The surface this binder covers is a helical face of an LprI family lysozyme inhibitor from Enterobacterales, where acidic and amide side chains lie beside a few hydrophobic ones. The binder is a nanobody, numbered sequentially along its chain.

Target: MSVKHRGKSMLFLVLFSALWLQQGRAASFDCAQAHTEDEVAVCHTPALNDLDVQMATEYRLLRGLVAMGQAGNMVDDQRQWLVARRRCGNQEACLLTRYRERLHQLNDVYQGLDRPR

Starting nanobody: QVQLQESGGGLVQPGGSLRLSCTASESLSSLFLVGWYRQISGKERELVARILIKYGLTDYSDSVKGRFTITRDNTKNTVYLQMNSLKRGDTAVYYCNAKPVDGPSSSSIWGQGTQVTVSS

The predicted pose of the binder on its target:
């Protein structure tokens, strides 16, 4: 008579869950280095973290697509936007608005580049 | 808040030209994007042309490419729309729109509009 009731262990869910938690990473900065209220909020708010990943990715790609003089403009615009984000403090609604505005601006830059002459 | 003043509209024959002006009450450097939109009677506003002020990059609707040119003059705080080879289908109210560098997207700024009529 074979014994088959030694069921599956449930321990794998704990390890898998820990691996799926994206900790300490926004795409534009290291969350272990977060010091300001806005950075801390981005690191602890999944919706803001997702927007930061999207924004940082689009920014990096566009910097590689623009002409050399335009790359400097993008760096200056990003720095100014980070100042504006910091003014939000930890206020989620303010931060969400800032990220959505920046994504629109990045799209506006893209639309100016992606047209055949 | 920045205010926009449009001018240069009027009546013109088919094939003619007009230049629209959009003058800002502050330096253009405070603006990220300035665009011209038009509203044909009975339709929603549609993009005509836009310029990213700092970048100098331009974008045009397909219906105006090769005929319309958007430019800026930072010393006059003015954005121009040169409209050449005008067609009856270009008859509309033309609106200047601006998005500030720093501000919520809901703070988009509109001018009062200027009528362009292309008629024989």
């Amino acid at each position: 008579m074979s014994v088959k009731h030694r069921g599956k262990s449930m321990l794998f869910l704990v390890l898998f869950s820990a691996l799926w938690l994206q900790q300490g990473r926004a795409a534009s900065f290291d969350c272990a280095q977060a010091h300001t209220e806005d950075e801390v909020a981005v690191c602890h708010t999944p919706a803001l973290n997702d927007l930061d990943v999207q924004m940082a990715t689009e920014y990096r790609l566009l910097r590689g697509l623009v002409a050399m003089g335009q790359a400097g403009n993008m760096v200056d615009d990003q720095r100014q936007w980070l100042v504006a984000r910091r003014r939000c403090g930890n206020q989620e609604a303010c931060l969400l608005t800032r990220y959505r505005e920046r994504l629109h601006q990045l799209n506006d830059v893209y639309q100016g580049l992606d047209r055949p002459r | 808040q920045v205010q926009l003043q449009e001018s240069g509209g009027g009546l013109v024959q088919p094939g003619g030209s007009l230049r629209l002006s959009c003058t800002a009450s502050e330096s253009l450097s405070s603006l990220f994007l300035v665009g011209w939109y038009r509203q044909i009677s009975g339709k929603e506003r549609e993009l005509v042309a836009r310029i990213l002020i700092k970048y100098g990059l331009t974008d045009y609707s397909d219906s105006v490419k090769g005929r319309f040119t958007i430019t800026r003059d930072n010393t006059k705080n003015t954005v121009y729309l040169q409209m050449n080879s005008l067609k009856r289908g270009d008859t509309a109210v033309y609106y200047c729109n601006a998005k500030p560098v720093d501000g919520p997207s809901s703070s988009s700024i509109w001018g009062q509009g200027t009528q362009v009529t292309v008629s024989s």

At the outset, the nanobody's CDR2 lies against target Gln70, Asn73, Met74, Asp77 and Val109. CDR1 meets target Gln105 and Asp108, while CDR3 reaches target Arg98 and Glu101. All structures and binding outcomes here are computed predictions, not measurements. Substitutions are always in the binder, and each mutant is built on and compared with the working design, the best so far.

## Mutant 1

Which word describes the effect of Leu33Phe+Arg50Glu on binding?

Prediction: Decline, and a large one. Binder Leu33 and Arg50 both rest against target Asp108, the arginine forming a salt bridge. The mutant has no reliable pose, plausibly because glutamate turns attraction into repulsion, though the bulkier phenylalanine may contribute.

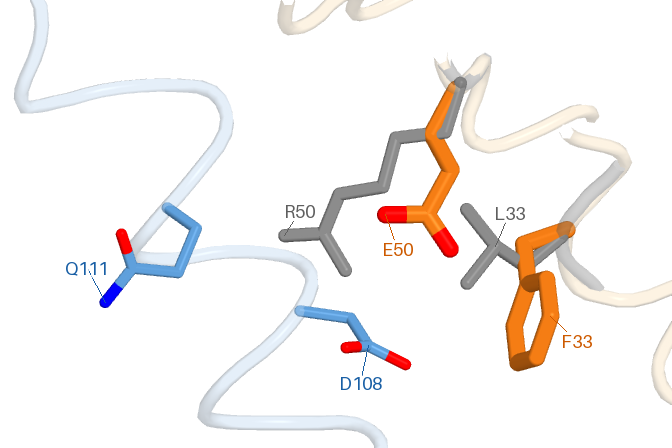
Arg50Glu and Leu33Phe, overlaid on the earlier pose near target Asp108 and Gln111, with old side chains gray, new ones orange and target residues blue. Dashes in these pictures mark polar contacts in a single prediction; only those that persist from model to model count as bonds in the text.

## Mutant 2

Does Leu33Arg+Ser105Gly make the binder less effective?

Prediction: No, more effective. Arg33 in CDR1 replaces leucine's packing on target Asp108 with a salt bridge, while binder Lys99 loses its own bridge there and binder Phe32 gains contact. Gly105 in CDR3 gives up a backbone hydrogen bond to target Glu101. A positive side chain probably suits the aspartate better than leucine, but neither substitution is tested alone. Both are carried forward.

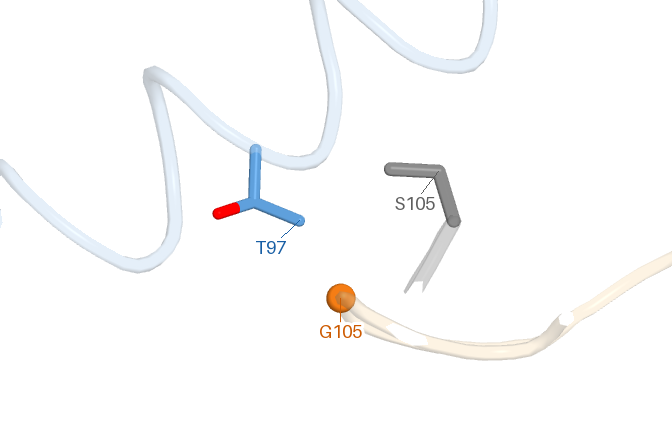
Ser105Gly near target Thr97, with the old binder overlaid on the new pose.

## Mutant 3

Is Tyr55Asn+Asp59Asn a better binder than the working design?

Prediction: No, a far poorer one. Tyr55 in CDR2 nestles against target Gln70, Asn73, Met74 and Val109 and hydrogen-bonds to Asp77. The mutant docks differently: its Asn55 bonds to the backbone of target Gln111, and position 59 goes from grazing Gln111 to grazing target His104. Asparagine seems too small and polar to replace the ring.

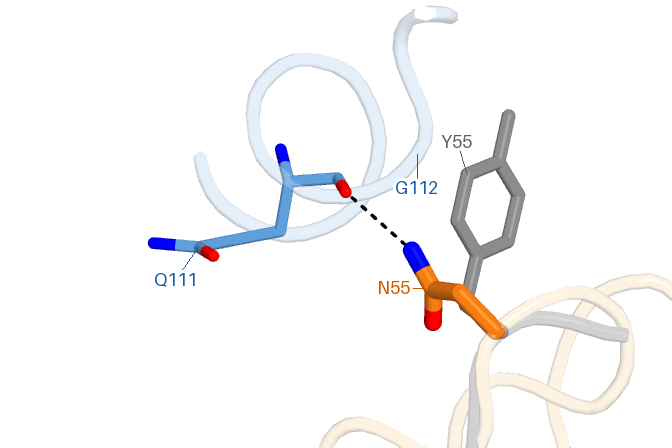
Tyr55Asn near target Gln111 and Gly112, with the old binder overlaid on the new pose.

## Mutant 4

What does Lys54His+Asp102Asn bring?

Prediction: Improvement. His54 in CDR2 exchanges lysine's salt bridge with target Asp77 for a hydrogen bond and packing, and its backbone bonds to target Asn73. Asn102 in CDR3 trades a salt bridge with target Arg98 for a backbone hydrogen bond and touches target Ala84. Binder Arg50 also loses its bridge to target Asp108, so close fit may matter more here than charge pairing. Both substitutions join the working design.

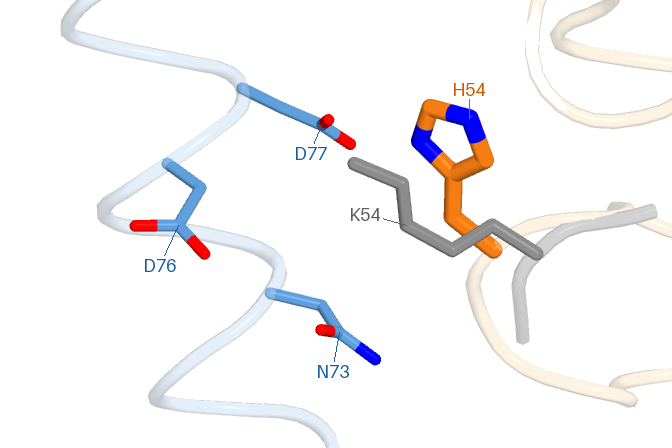
Lys54His beside target Asn73, Asp76 and Asp77.

## Mutant 5

Does Phe32Lys+Asp59Trp weaken binding?

Prediction: Yes, greatly. Phe32 in CDR1 lies against target Gln105, and binder Asp59 pairs with target Arg115. No dependable pose emerges for the mutant. Either replacing a flat ring with a charge or replacing an acid with a bulky ring could be responsible.

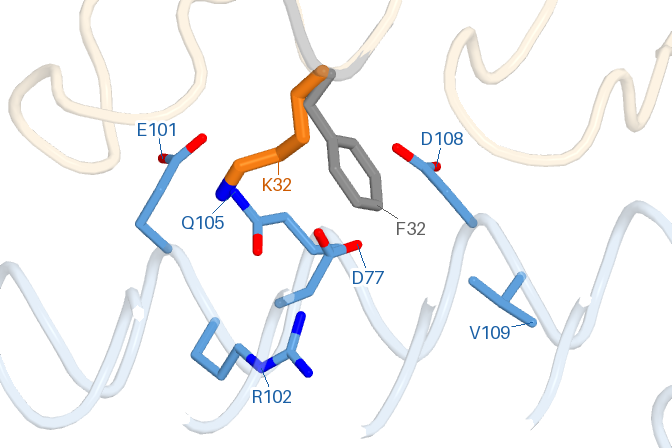
Phe32Lys, overlaid on the earlier pose near target Gln105 and Asp108.

## Mutant 6

Does Gly103Ser+Ser106Tyr bind better than the working design?

Prediction: Yes, it is the better binder. In CDR3, Ser106 offers only a backbone hydrogen bond to target Glu101, whereas Tyr106 lies along target Glu101, His104, Gln105 and Asp108 and hydrogen-bonds to the last. Position 103 switches its backbone bond from target Arg98 to Glu101, and binder Pro104 settles against that arginine. The ring's broad contact with the helix is a likely contributor, though the substitutions arrive together. Both are kept.

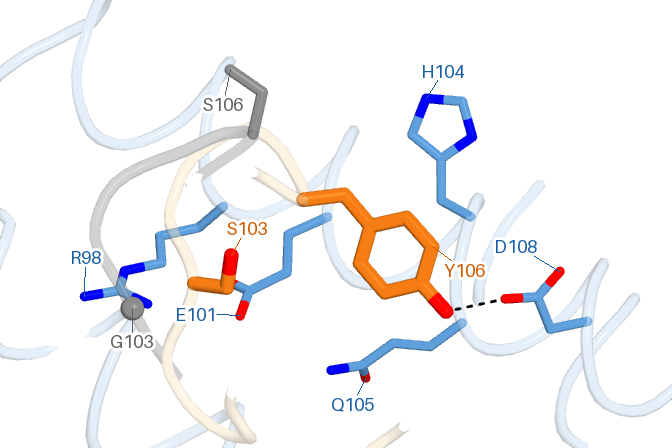
Ser106Tyr and Gly103Ser with target Arg98, Glu101, His104, Gln105 and Asp108.

## Mutant 7

What verdict sums up binding after Phe32Glu+Arg50Asn?

Prediction: Decline, a steep one. The binder gives up the ring that meets target Gln105 and the arginine that bonds to the backbone of target Asp108, and it cannot be placed with confidence. Glutamate is probably unwelcome so near the target's acids.

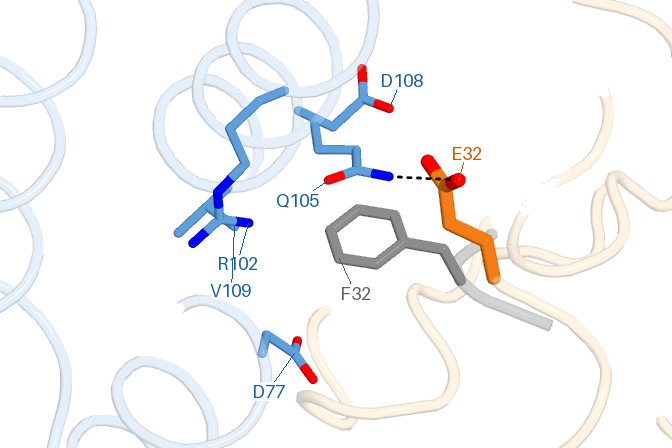
Phe32Glu among target Asp77, Gln105 and Asp108.

## Mutant 8

Is the binder less effective with Tyr55Leu+Tyr106Ser?

Prediction: Yes, much less. These binder tyrosines each combine packing with a hydrogen bond, to target Asp77 and Asp108 respectively, and without them the pose is uncertain. Since earlier designs dock with Ser106, suspicion falls mainly on Leu55.

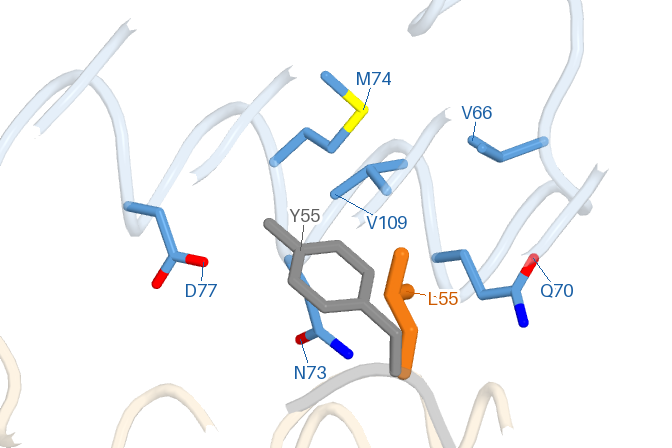
Tyr55Leu, overlaid on the earlier pose near target Gln70, Met74 and Asp77.

## Mutant 9

Does Val101Ile+Gly105Lys outperform the working design?

Prediction: No, it is a poorer binder. In CDR3, Ile101 keeps valine's backbone bond to target Gln105, and Lys105, like glycine, only brushes the target. Binder Arg50 regains its salt bridge, but binder Tyr106 loses its contact with target Gln105 and its hydrogen bond to Asp108. The larger side chains may nudge the loop out of position.

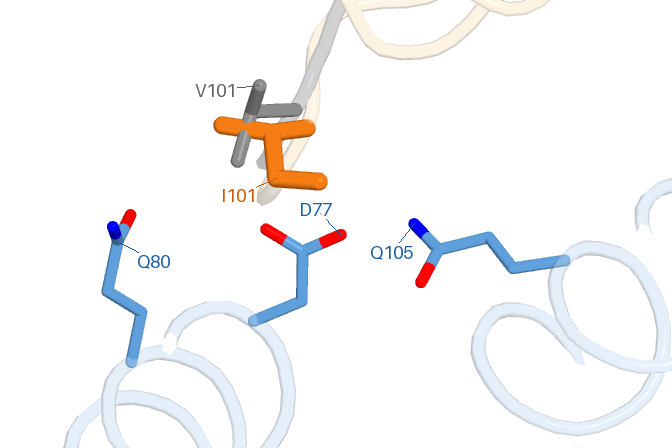
Val101Ile near target Asp77, Gln80 and Gln105.

## Mutant 10

What follows from Phe32Arg+Tyr55Asp?

Prediction: Decline, and a severe one. Both the binder ring against target Gln105 and the one against target Met74 and Val109 disappear, leaving no trustworthy pose. Binder Asp55 would also face target Asp77, probably adding repulsion to the lost packing.

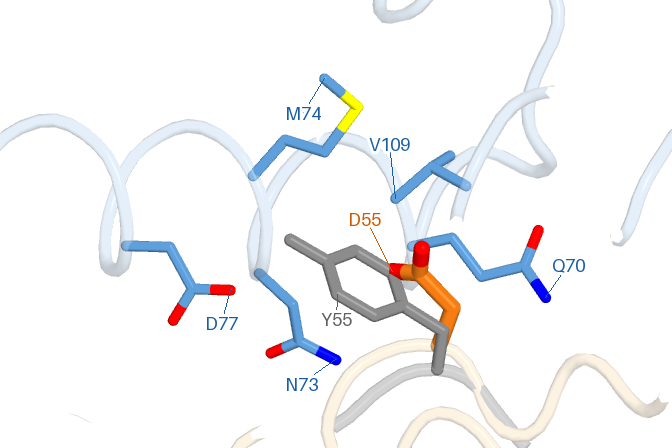
Tyr55Asp, overlaid on the earlier pose near target Met74, Asp77 and Val109.

## Mutant 11

Does His54Lys+Tyr55Leu reduce binding?

Prediction: Yes, sharply. Binder His54 and Tyr55 both hydrogen-bond to target Asp77, and the mutant finds no convincing placement. The starting design docks with Lys54, so the likelier cause is leucine, which has neither tyrosine's flat face nor its hydroxyl.

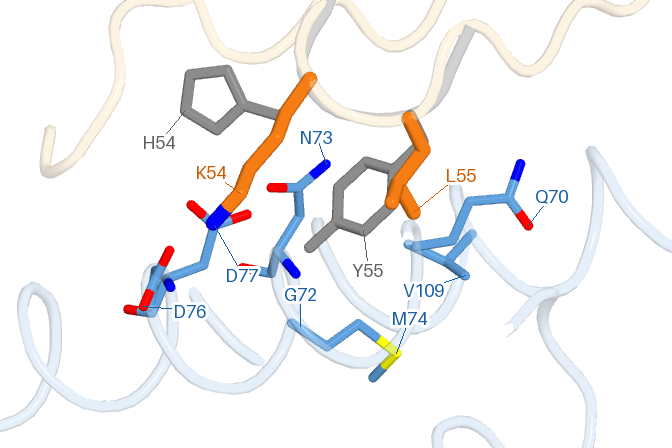
Tyr55Leu and His54Lys, overlaid on the earlier pose near target Asn73, Met74 and Asp77.

## Mutant 12

Is Val101Lys+Ser103Tyr a stronger binder than the working design?

Prediction: No, a much weaker one. The original CDR3 residues make backbone bonds to target Gln105 and Glu101. In their place, Lys101 forms a salt bridge with target Asp77, while Tyr103 contacts target Trp81, Ala84, Arg98 and Glu101 and bonds to Gln105. Binder Pro104 and Tyr106 lose some packing, but the contacts do not explain so large a fall.

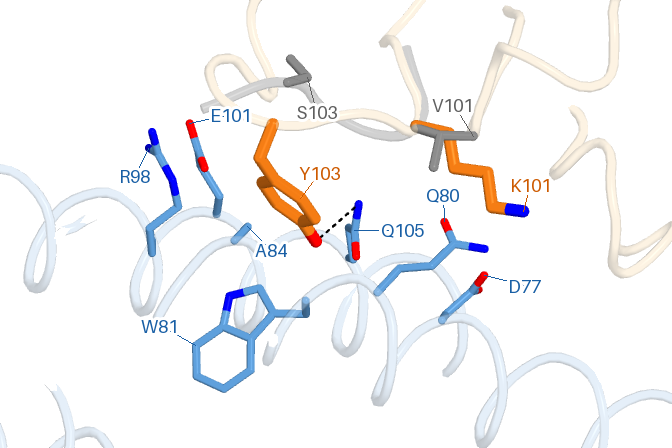
Ser103Tyr and Val101Lys near target Asp77, Trp81 and Arg98, with the old binder overlaid on the new pose.

## Mutant 13

Which verdict fits the effect of Tyr55Val+Leu57Ser?

Prediction: Decline, by a wide margin. Binder Leu57 covers target Val109, Gly112 and Leu113, adjoining the patch under binder Tyr55. Shrinking both residues presumably strips CDR2 of much of its hydrophobic contact, and no clear pose remains.

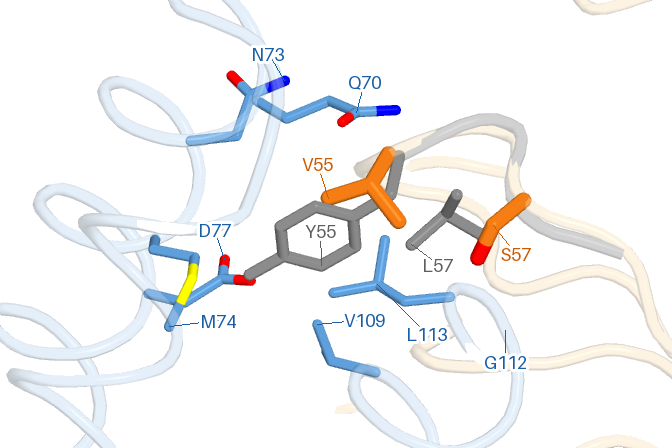
Tyr55Val and Leu57Ser, overlaid on the earlier pose near target Met74, Val109 and Leu113.

## Mutant 14

Does His54Tyr+Gly105Arg leave the binder less effective?

Prediction: Yes, far less. Binder His54 bonds to target Asn73 and Asp77, while binder Gly105 skims target Thr97 and Glu101. Tyrosine may be too large, or the loop may need glycine's flexibility, but without a reliable mutant pose the contacts cannot decide.

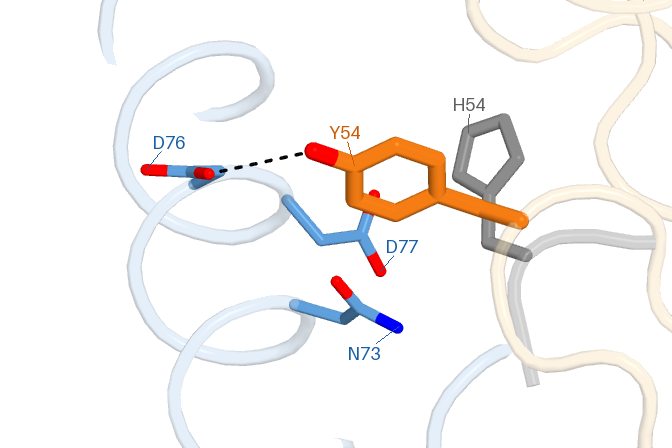
His54Tyr beside target Asn73, Asp76 and Asp77.

## Mutant 15

Does Tyr55Phe+Tyr106Gly improve on the working design?

Prediction: No, it binds much more poorly. Phe55 keeps a ring but lacks the hydroxyl for target Asp77, and Gly106 removes the side chain lying along target His104 and Asp108. The pose becomes uncertain, and both losses may contribute.

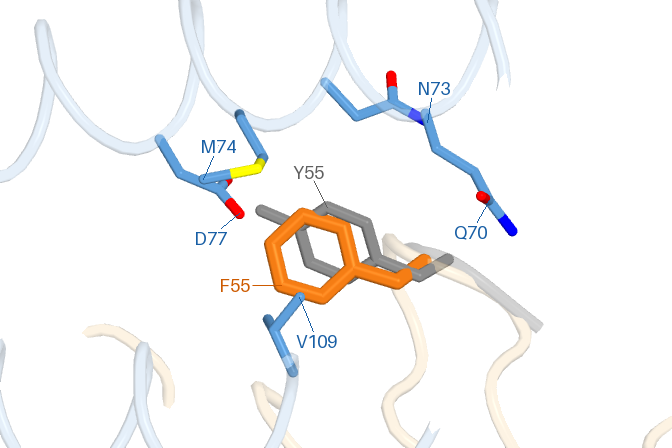
Tyr55Phe, overlaid on the earlier pose near target Asn73, Met74 and Asp77.

## Mutant 16

What, is the consequence of Tyr55Leu+Tyr106Gly?

Prediction: Decline, again large. As in mutant 8, the binder loses the rings that bond to target Asp77 and Asp108 and has no dependable placement. Alongside Leu55, glycine at 106 rescues no more than serine does.

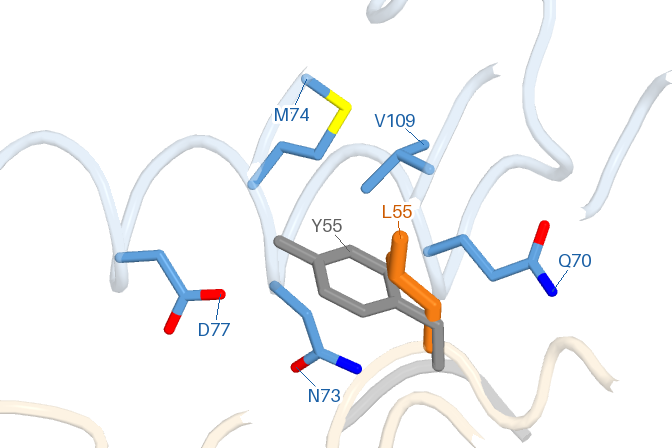
Tyr55Leu, overlaid on the earlier pose near target Asn73, Asp77 and Val109.

## Mutant 17

Does Arg50Ser+Ser103Gly impair binding?

Prediction: Yes, the binder is less effective. Ser50 loses arginine's bond to the backbone of target Asp108, probably for lack of reach. Gly103 moves its backbone bond from target Glu101 back to Arg98. Binder Pro104 and Tyr106 both lose packing, suggesting a more loosely seated CDR3.

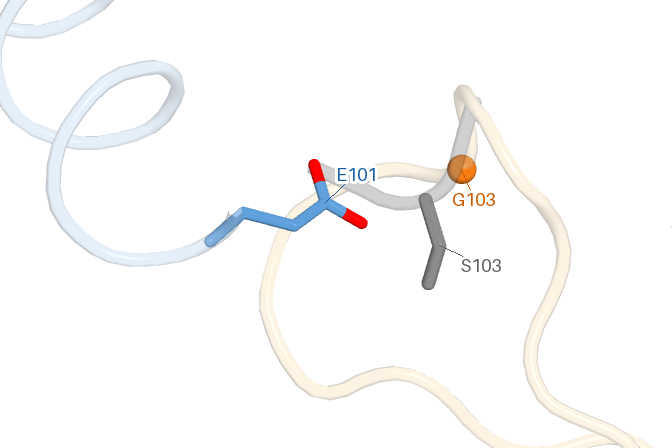
Ser103Gly beside target Glu101.

## Mutant 18

Is Tyr55Phe+Ser103Gly a better binder than the working design?

Prediction: No, a far poorer one. Phe55 occupies tyrosine's patch but cannot hydrogen-bond to target Asp77. Gly103 loses the bond to target Glu101, and binder Leu57 and Pro104 shed contacts. Mutant 17 also carries Gly103 and suffers less, which points to the missing hydroxyl without isolating it.

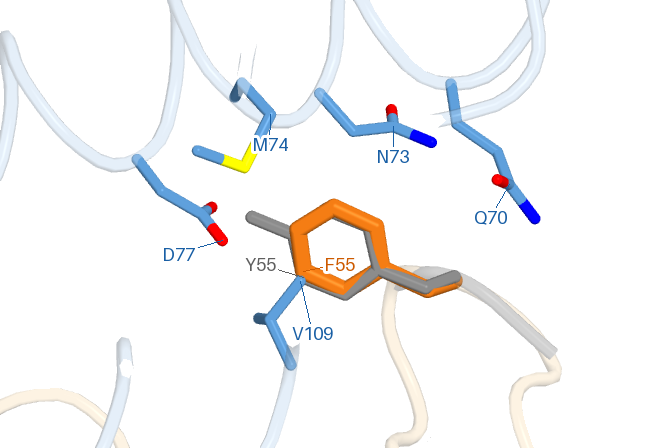
Tyr55Phe among target Gln70, Asn73, Met74, Asp77 and Val109.

## Mutant 19

What change in binding comes with Phe32Tyr+Arg50Lys?

Prediction: None, or nearly none. Tyr32 preserves the packing against target Gln105 and adds a bond to its backbone. Lys50 replaces arginine's bond to the backbone of target Asp108 with a salt bridge, and also bonds to target Gln111. Retaining a ring and a long positive side chain appears sufficient. The working design stays unchanged.

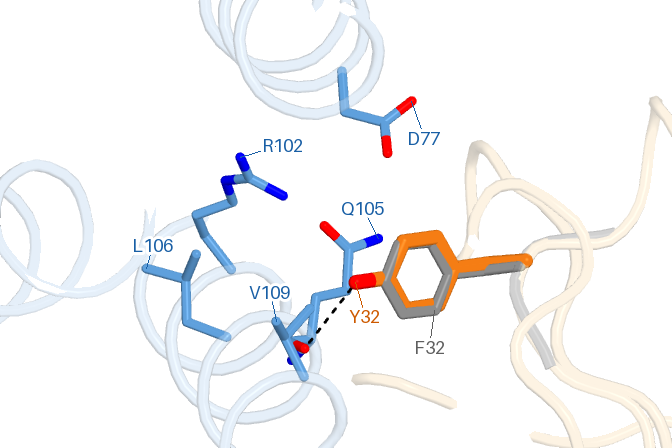
Phe32Tyr near target Gln105, Leu106 and Val109.

## What this target wants

The best design is mutant 6, predicted to bind far better than the start. It carries Leu33Arg+Lys54His+Asp102Asn+Gly103Ser+Ser105Gly+Ser106Tyr.

Final nanobody: QVQLQESGGGLVQPGGSLRLSCTASESLSSLFRVGWYRQISGKERELVARILIHYGLTDYSDSVKGRFTITRDNTKNTVYLQMNSLKRGDTAVYYCNAKPVNSPGYSSIWGQGTQVTVSS

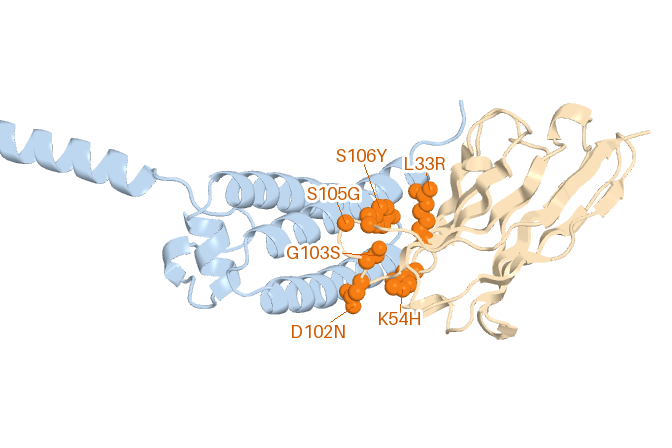
The final complex, with the target pale blue, the binder pale orange and side chains that differ from the start as orange spheres.

The predictions favor tyrosines at binder positions 55 and 106, each laying its ring against helical surface while hydrogen-bonding to a target aspartate, Asp77 and Asp108 respectively. Every mutant that replaces Tyr55 fares far worse, even with phenylalanine. Around it, binder His54 also bonds to Asp77, and binder Leu52 and Leu57 give target Val109 hydrophobic cover.

Near target Asp108, the predictions favor long, positive binder side chains: arginine at 33, and arginine or lysine at 50. Against target Gln105, they favor phenylalanine or tyrosine at 32. The rest of the CDR3 contact comes from compact residues, with Val101 and Ser103 making backbone bonds, Pro104 resting on target Arg98 and Gly105 staying almost clear.

Because the substitutions come in pairs, these individual preferences are inferences. They argue against acids at binder positions 32, 50 and 55, any charge in place of the ring at 32, and added bulk at 101, 103 and 105, even when it brings new contacts.